# Nanobody mutations against a bacterial DUF309 domain-containing protein

A tryptophan on one helix of the target, a bacterial DUF309 domain-containing protein, lay at the centre of the modelled binding site. To one side was a loop rich in aromatic residues, and to the other were helices bearing glutamines, aliphatic side chains and lysines.

Target sequence: MHDEARMEDLFLRGLEAYHSGEYFDAHEHWEDLWSDYHFEDRRFIQGLIQMSVSFFHLQNKNLNGAKGLLRKCLEKFDDYSGVQRNIDVDSLKECLITIQKEYVKIDNSSNFNWDLIPELI

Starting nanobody (VHH) sequence: EVQLVESGGGLVQPGGSLTLSCAASGSTLRHYTAAWYRQAPGKKRELVAGISSTDRTDYADSVKGRFTISRDNAKNSVYLQMNSLRAEDTAVYYCAVNRGPLDDYEHWGQGTLVTVSS

Co-folded model of the target and the binder:
């Protein structure tokens, strides 16, 4: 498989898994992309990885782990604005800030409002 | 903890060449990704070239065809070969490495100055 085709496939498989709520699988596809290749927006992909792992920790009742990874992904997304890989990054950052506030407000992961999770379109 | 030391900077005429070296100690770079960044006076630091853990490379448009990044795991080092140098390549060049996407630590050297002037 040509490198650019595999890179695109890994990115899209990560999106598919993310939209299915399969956050562990999403991070695996995006981590393969991040590790196996070098490209201009690797930091954006790193942000997507950290975001998906935050939500994976949340699914596994590890609210403290989820908080840490969400903070890290917001730091990565701060380098971007507008549209990146057909994703509205400004809207994404606003959604993640709302989620960050929800993480602080709740006592454990079972109280999290999963309707807050953004789509990456 | 990995430490990085850049070397090879200096004064060179336009059209000339330099090789920058980034030697690592404290840990092997075998599984790290690596990159060269540069920062000119009054400008933001910018990516120049990167190399993945599987030796895939990427370059800023401004240096494509002139610069080559490479890795030598036996010497625990990363290199930047700079050819056809121009005045706009004048900057402090930094080597950076990263072990994985969940780790916030990027490890940076102190930088090496490259001056391209007649």
């Amino acid at each position: 498989m040509h490198d650019e085709a595999r890179m695109e496939d890994l990115f899209l498989r990560g999106l598919e898994a993310y939209h299915s709520g399969e956050y562990f699988d999403a991070h695996e596809h995006w981590e393969d992309l991040w590790s196996d290749y070098h490209f201009e927006d690797r930091r954006f992909i790193q942000g997507l990885i950290q975001m998906s792992v935050s939500f994976f920790h949340l699914q596994n009742k590890n609210l403290n782990g989820a908080k840490g990874l969400l903070r890290k992904c917001l730091e990565k997304f701060d380098d971007y604005s507008g549209v990146q890989r057909n994703i509205d990054v400004d809207s994404l950052k606003e959604c993640l800030i709302t989620i960050q506030k929800e993480y602080v407000k709740i006592d454990n992961s079972s109280n999290f409002n999963w309707d807050l999770i953004p789509e990456l379109i | 903890e990995v430490q990085l030391v850049e070397s090879g900077g200096g004064l060179v005429q336009p059209g000339g060449s330099l090789t920058l070296s980034c030697a690592a100690s404290g840990s092997t770079l075998r599984h790290y990704t690596a990159a060269w960044y540069r920062q000119a006076p009054g400008k933001k630091r910018e990516l120049v070239a990167g190399i993945s853990s599987t030796d895939r490379t990427d370059y800023a448009d401004s240096v494509k065809g002139r610069f080559t990044i490479s890795r030598d795991n036996a010497k625990n080092s990363v290199y930047l070969q700079m050819n056809s140098l121009r005045a706009e390549d004048t900057a402090v060049y930094y080597c950076a490495v990263n072990r994985g996407p969940l780790d916030d630590y990027e490890h940076w050297g102190q930088g090496t100055l490259v001056t391209v002037s007649s």

All structures and binding effects described here were computed rather than measured. Numbering runs sequentially along each chain and follows no antibody scheme. Every mutation was made in the nanobody, and each mutant was built on and compared with the working design, the best design up to that point.

## Thr54Tyr and Leu102Met

Together, Thr54Tyr and Leu102Met were predicted to be detrimental to binding. Thr54 in CDR2 had rested against target Asp36 and hydrogen-bonded to its backbone. Leu102 in CDR3 had packed against target Gln50 and Val53, with a backbone hydrogen bond to Lys72. The mutant could not be placed reliably on the target, and the loss could not be assigned to either mutation.

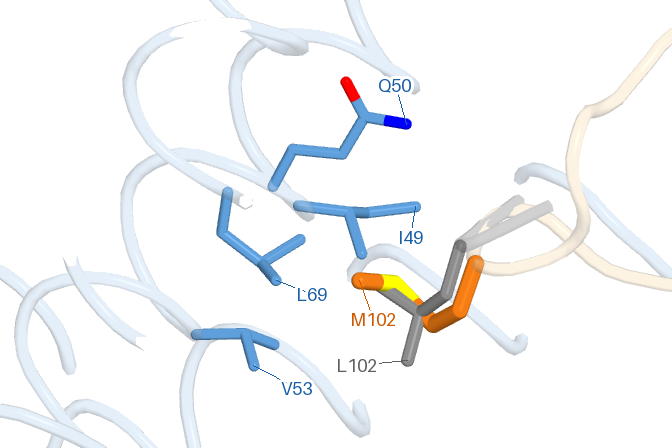
Leu102Met is shown with target Ile49, Gln50, Val53 and Leu69, with the old side chain in gray, the new one in orange and the target's residues in blue. The close-ups each come from a single predicted structure, whose polar contacts are dashed; some don't hold up in repeat predictions, and the text doesn't count them.

## Thr33Gln

The Thr33Gln mutant underperformed the working design in predicted binding. Thr33 in CDR1 had sat against target Trp34 and Arg42. No dependable model of the new complex emerged, but a long, flexible glutamine may have fitted there less well than the compact threonine.

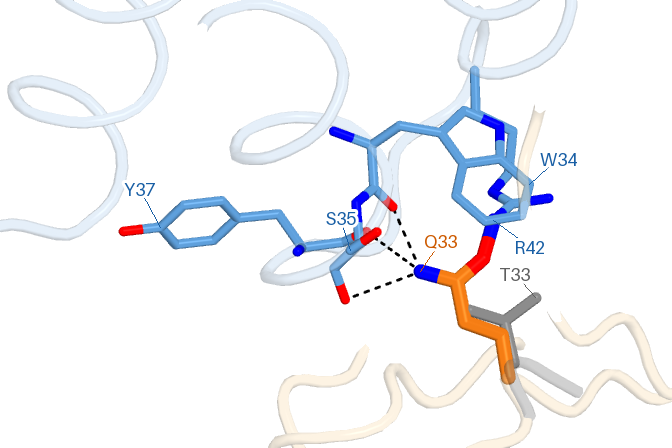
Thr33Gln is shown with target Trp34, Ser35, Tyr37 and Arg42.

## Gly100Val

Checked in silico, Gly100Val looked like a downgrade. Gly100 in CDR3 had only grazed target Trp34 and Gln46, and the mutant's binding geometry was uncertain, so contacts did not explain the result. Valine branches close to the backbone and may have strained the loop.

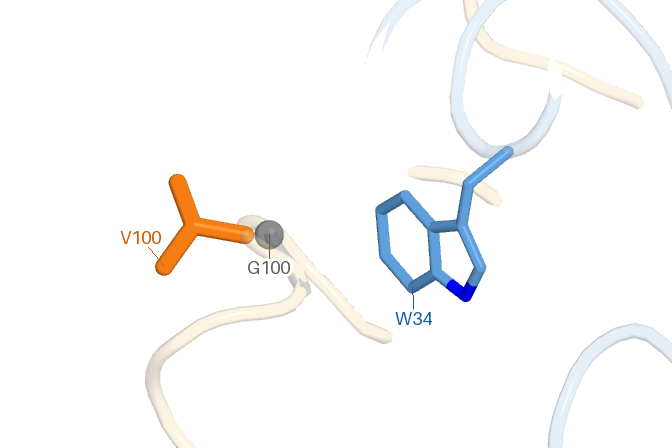
Gly100Val is shown with target Trp34.

## Thr33Asp

With Thr33Asp, the nanobody was predicted to bind worse. The threonine had packed against target Trp34 and Arg42, whereas the aspartate's contacts could not be established. A carboxylate might in principle pair with the arginine, but it is costly to strip of water and lacks threonine's methyl group for packing.

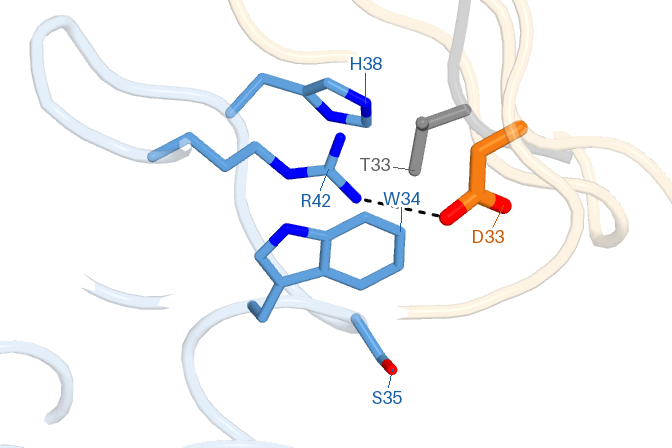
Thr33Asp is shown with target Trp34, Ser35, His38 and Arg42.

## Asn98Gly

Asn98Gly was computed to be detrimental to binding. Asn98 in CDR3 had leaned on target Trp34, and the mutant had no well-defined position on the target. Removing the side chain presumably gave up that packing and may also have loosened the loop.

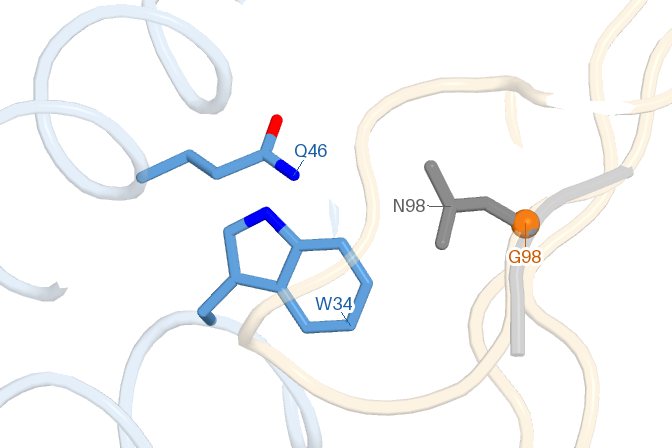
Asn98Gly, laid onto the earlier design's pose, is shown with target Trp34 and Gln46.

## Thr33Trp

Predicted binding of the Thr33Trp mutant fell below that of the working design. No trustworthy arrangement of the complex was obtained. An indole ring was plausibly too large for the space that threonine had occupied beside target Trp34 and Arg42. The starting sequence remained the working design.

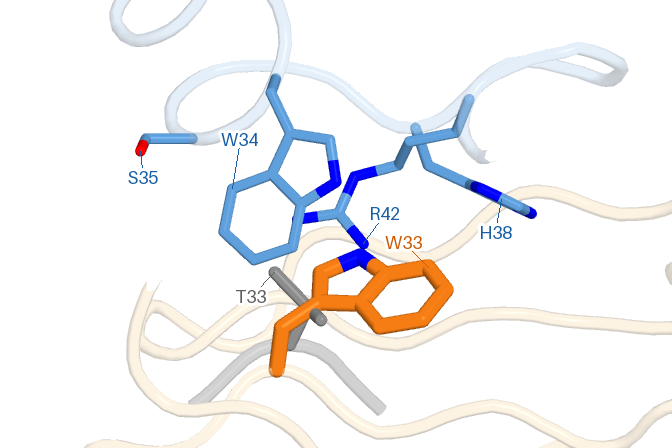
Thr33Trp is shown with target Trp34, Ser35, His38 and Arg42.

## Ser53Ile

In silico, Ser53Ile looked like an upgrade, and it was carried forward. Ser53 in CDR2 had hydrogen-bonded to the backbone of target Ser35. Ile53 made a backbone-to-backbone hydrogen bond with the same residue and also packed against it. The hydroxyl thus appeared dispensable, and the added nonpolar contact probably accounted for the gain.

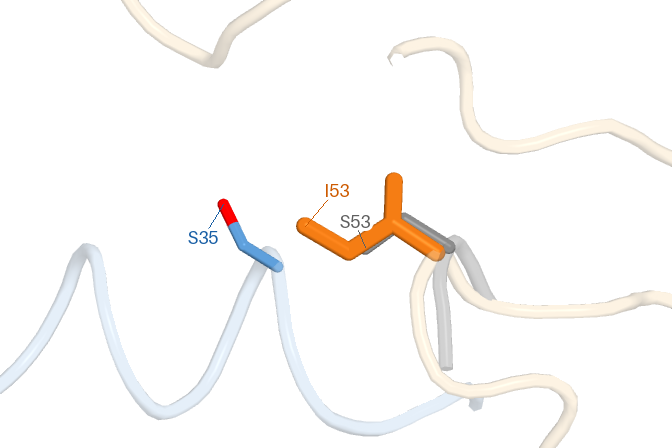
Ser53Ile is shown with target Ser35.

## Gly100Met and Pro101Thr

With Gly100Met and Pro101Thr, predicted binding ended up far worse. Gly100 had made little contact, but Pro101 in CDR3 had nestled among target Glu31, Trp34 and Ile49, with backbone hydrogen bonds to Gln46 and Gln50. The mutant could not be positioned with confidence. Loss of the rigid proline ring was a plausible cause, although the two mutations were not separated.

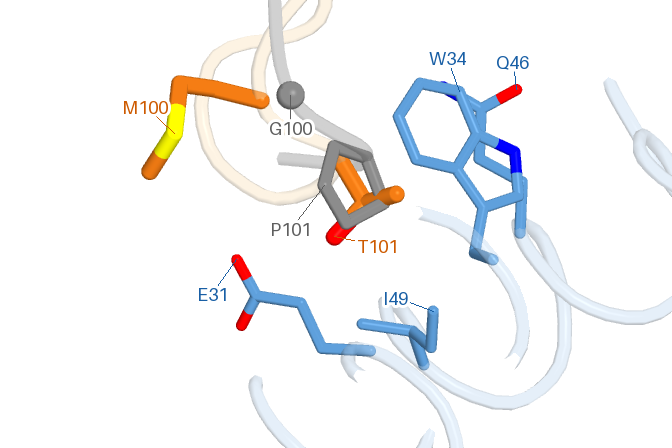
Pro101Thr and Gly100Met are shown with target Glu31, Trp34, Gln46 and Ile49.

## Thr33Glu and Ile53His

The combination of Thr33Glu and Ile53His was predicted to be strongly detrimental. In the working design, Thr33 packed against target Trp34 and Arg42 and hydrogen-bonded to the arginine, while Ile53 engaged target Ser35. The new contacts could not be resolved, and disruption at either position could have contributed.

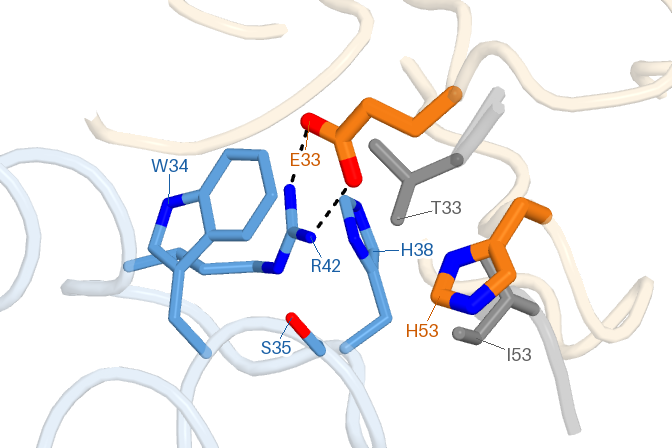
Thr33Glu and Ile53His are shown with target Trp34, Ser35, His38 and Arg42.

## Tyr105Asp

The Tyr105Asp mutant outperformed the working design in predicted binding, and the mutation was kept alongside Ser53Ile. Neither residue at this CDR3 position touched the target consistently. Elsewhere, framework Leu47 gained packing against target Phe39, and Asp58 in CDR2 gained a hydrogen bond to the backbone of target His38. Nanobody Thr33 stopped packing against target Arg42, while nanobody Ser52 lost its hydrogen bond to the target's Asp36 backbone and its packing against Tyr37. The benefit seemed indirect, and these mixed changes did not clearly explain it.

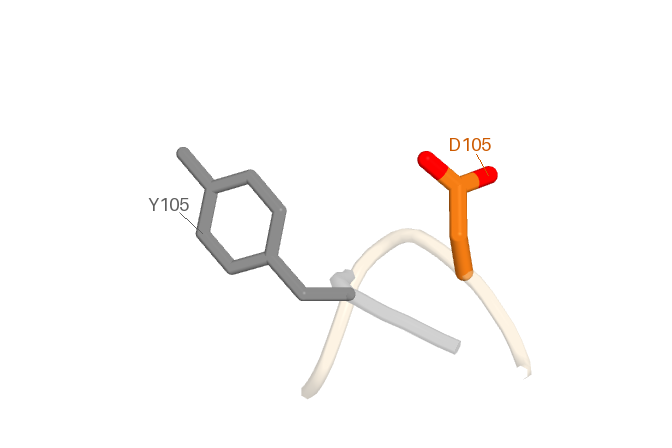
Tyr105Asp is shown with no target residue near enough to be drawn.

## Pro101Tyr

Assessed computationally, Pro101Tyr looked like a large downgrade. The proline had fitted against target Glu31, Trp34 and Ile49, and the mutant gave no credible bound structure. Tyrosine probably crowded this spot and may have displaced the backbone from its hydrogen bonds to target Gln46 and Gln50.

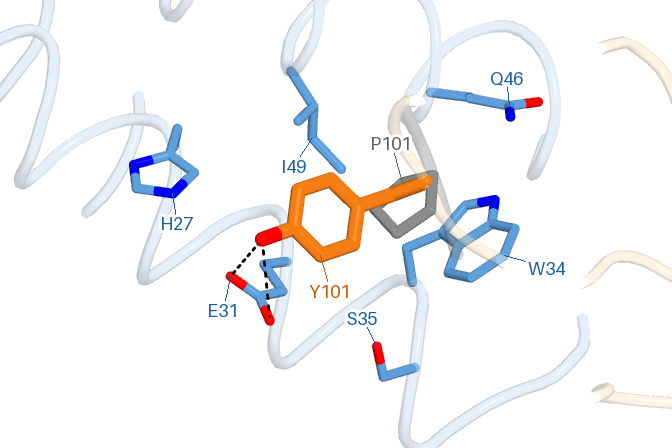
Pro101Tyr is shown with target His27, Glu31, Trp34, Ser35, Gln46 and Ile49.

## Ile51Leu and Asp104Ser

With Ile51Leu and Asp104Ser, the nanobody was expected to bind worse. Position 51 in CDR2 only brushed target His38, both before and after. Asp104 in CDR3 had formed salt bridges with target Arg71 and Lys72, despite lying near Glu75. Serine still packed against target Lys72 and made a backbone hydrogen bond to Lys76, but could not pair charges. The lost salt bridges were the likelier cause, though neither mutation was tested alone.

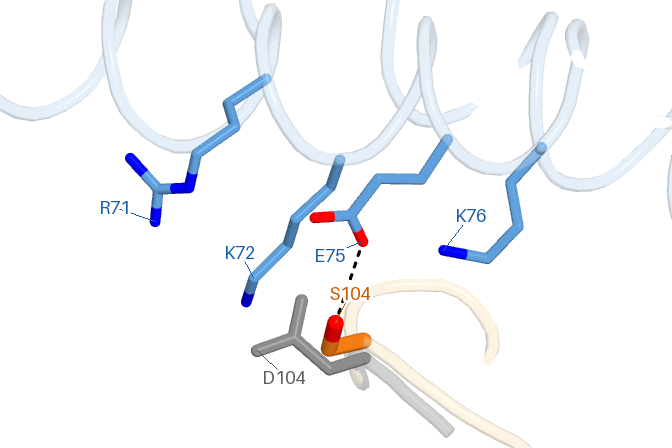
Asp104Ser is shown with target Arg71, Lys72, Glu75 and Lys76.

## Thr33Ala

For modelled binding, Thr33Ala was detrimental. Thr33 had hydrogen-bonded to target Arg42, which alanine scarcely reached. Nanobody Asn98 picked up a hydrogen bond to that arginine, apparently without compensating. Since smaller, larger and acidic replacements had all fared worse, the position seemed to favor both the size and the hydroxyl of threonine.

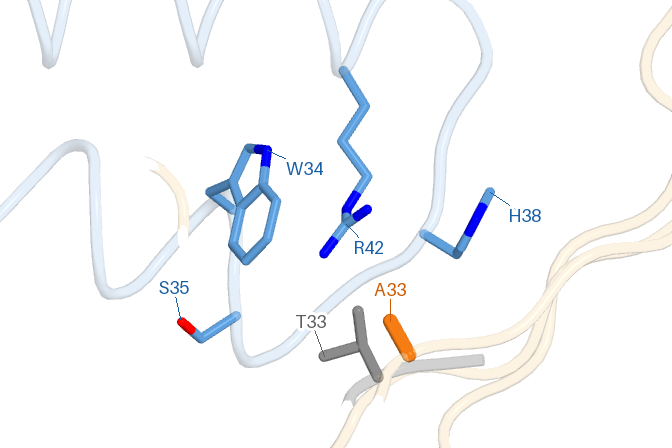
Thr33Ala is shown with target Trp34, Ser35, His38 and Arg42.

## Ile51Asn and Arg56Asn

The mutant carrying Ile51Asn and Arg56Asn fell far short of the working design in predicted binding. Arg56 in CDR2 had formed a salt bridge with target Asp3 and lain against Asp36 and Tyr37. The shorter, neutral asparagine made only a hydrogen bond to the backbone of target Asp36, probably a poor exchange. Position 51 stayed marginal to target His38, although a polar residue there might have disturbed the nanobody's own packing.

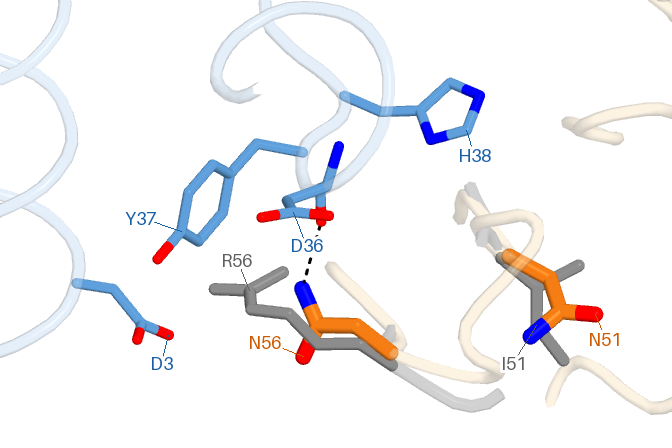
Arg56Asn and Ile51Asn are shown with target Asp3, Asp36, Tyr37 and His38.

## Asp58Lys and Asp103Asn

In the calculations, Asp58Lys with Asp103Asn looked like a major downgrade. Asp58 had packed against target Tyr37 and His38 and hydrogen-bonded to the His38 backbone; lysine kept only the His38 packing. Asp103 in CDR3 had made a backbone hydrogen bond to target Gln46, whereas asparagine merely skimmed Lys72.

Nanobody Leu47 also lost its packing against target His38 and Phe39, as did Leu102 against target Gln50. New contacts from Pro101 to target Gln46 and from Asp104 to target Gln50 did not appear to compensate. The pattern suggested a broad shift of the interface that could not be traced to one mutation.

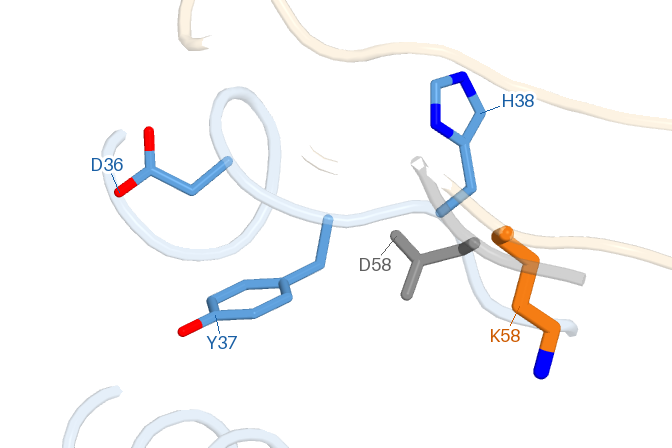
Asp58Lys is shown with target Asp36, Tyr37 and His38.

## Pro101Ser

As for Pro101Ser, predicted binding ended up worse. Serine preserved the packing against target Trp34 and Ile49 and the backbone hydrogen bonds to Gln46 and Gln50, but hydrogen-bonded to Glu31 instead of packing against it. Nanobody Leu47 gained a backbone hydrogen bond to target Glu40, and Asp58 lost its packing against target His38. With so much retained, the decline suggested that proline's rigidity or nonpolar ring mattered.

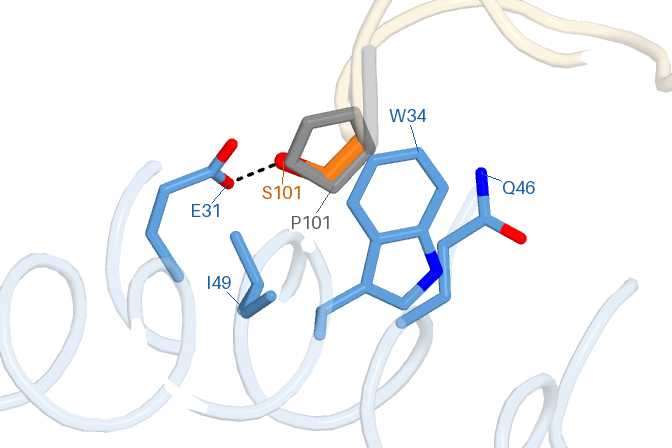
Pro101Ser is shown with target Glu31, Trp34, Gln46 and Ile49.

## Asn98His and Gly100Arg

Together, Asn98His and Gly100Arg were predicted to be beneficial, and both joined the working design. His98 kept the packing against target Trp34 and added a hydrogen bond to Gln46, while nanobody Leu102 gained contact with target Ile49. Arg100, like the glycine, hardly engaged target Trp34 or Gln46. Histidine's longer reach offered a possible explanation, but its contribution was not isolated from that of the arginine.

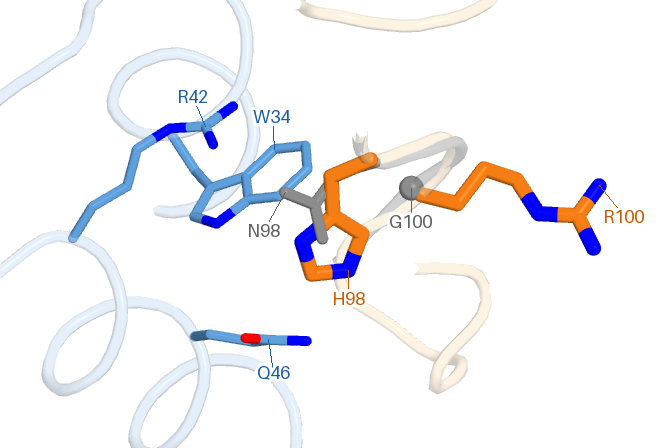
Asn98His and Gly100Arg are shown with target Trp34, Arg42 and Gln46.

## His98Gln

The His98Gln mutant paralleled the working design in predicted binding, and histidine was retained. Both residues packed against target Trp34 and hydrogen-bonded to Gln46. A polar side chain of sufficient length therefore seemed to serve here, with or without a ring.

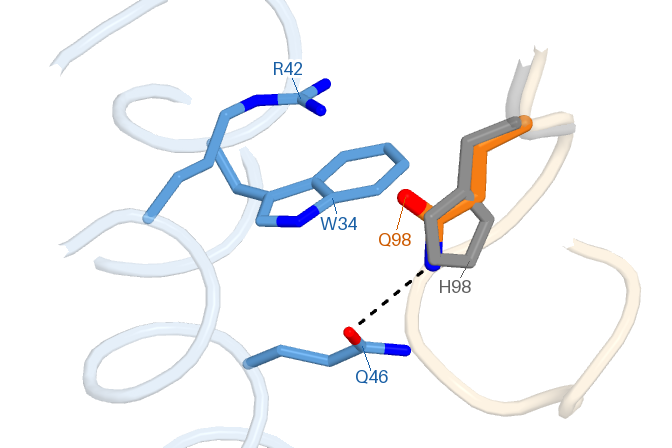
His98Gln is shown with target Trp34, Arg42 and Gln46.

## Arg56Tyr and Asp104Trp

Modelled together, Arg56Tyr and Asp104Trp looked like a severe downgrade. Arg56 had formed a salt bridge with target Asp3, and Asp104 one with target Lys76. In their place, Tyr56 packed against target Asp3, Tyr37 and His38, and Trp104 against target Lys72. Nanobody Thr33 and Ser52 regained the contacts lost with Tyr105Asp, while Leu47 and Asp58 lost those gained with it. Aromatic packing appeared to be a poor substitute for charge pairing, though each mutation's share was unknown.

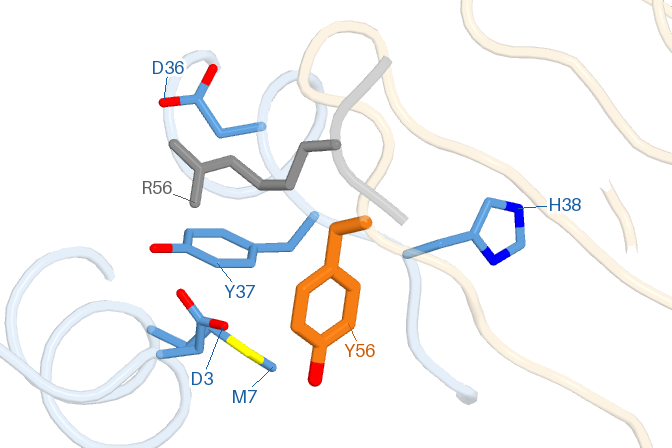
Arg56Tyr is shown with target Asp3, Met7, Asp36, Tyr37 and His38.

## The final design

The best design overall carried Ser53Ile, Asn98His, Gly100Arg and Tyr105Asp. Its predicted binding was far better than that of the starting nanobody, and its interface was modelled with moderate confidence.

Final nanobody sequence: EVQLVESGGGLVQPGGSLTLSCAASGSTLRHYTAAWYRQAPGKKRELVAGISITDRTDYADSVKGRFTISRDNAKNSVYLQMNSLRAEDTAVYYCAVHRRPLDDDEHWGQGTLVTVSS

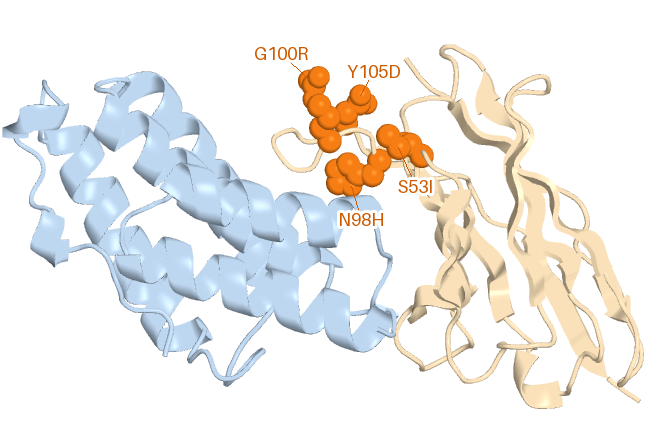
The whole final complex is shown with the target in pale blue, the nanobody in pale orange and the side chains that differ from the start as orange spheres.

## What the predictions favored

Around target Trp34, the predictions favored proline at nanobody position 101, with its ring against the target and its backbone bonded to target Gln46 and Gln50. Nanobody Leu102 extended the nonpolar contact to target Ile49 and Val53. Position 98 suited histidine or glutamine, which spanned target Trp34 and Gln46, and position 33 suited threonine bonded to target Arg42.

In CDR2, isoleucine was preferred to serine at position 53, although its contact with target Ser35 was not evident in the final model. Nanobody Asp58 and framework Leu47 held the target's aromatic loop. Complementary charges also appeared useful, with Arg56 facing target Asp3 and Asp104 facing the basic stretch from target Arg71 to Lys76. The evidence for positions 56, 58, 102 and 104 came only from double mutants. Aspartate at 105 helped without steady contact, and arginine at 100 was accommodated alongside His98.

The predictions argued against replacing Thr33 or Pro101, removing the side chain at 98, or placing valine at 100. They also disfavored every combination that took away the charge at 56, 58 or 104, even when new packing or hydrogen bonds formed instead.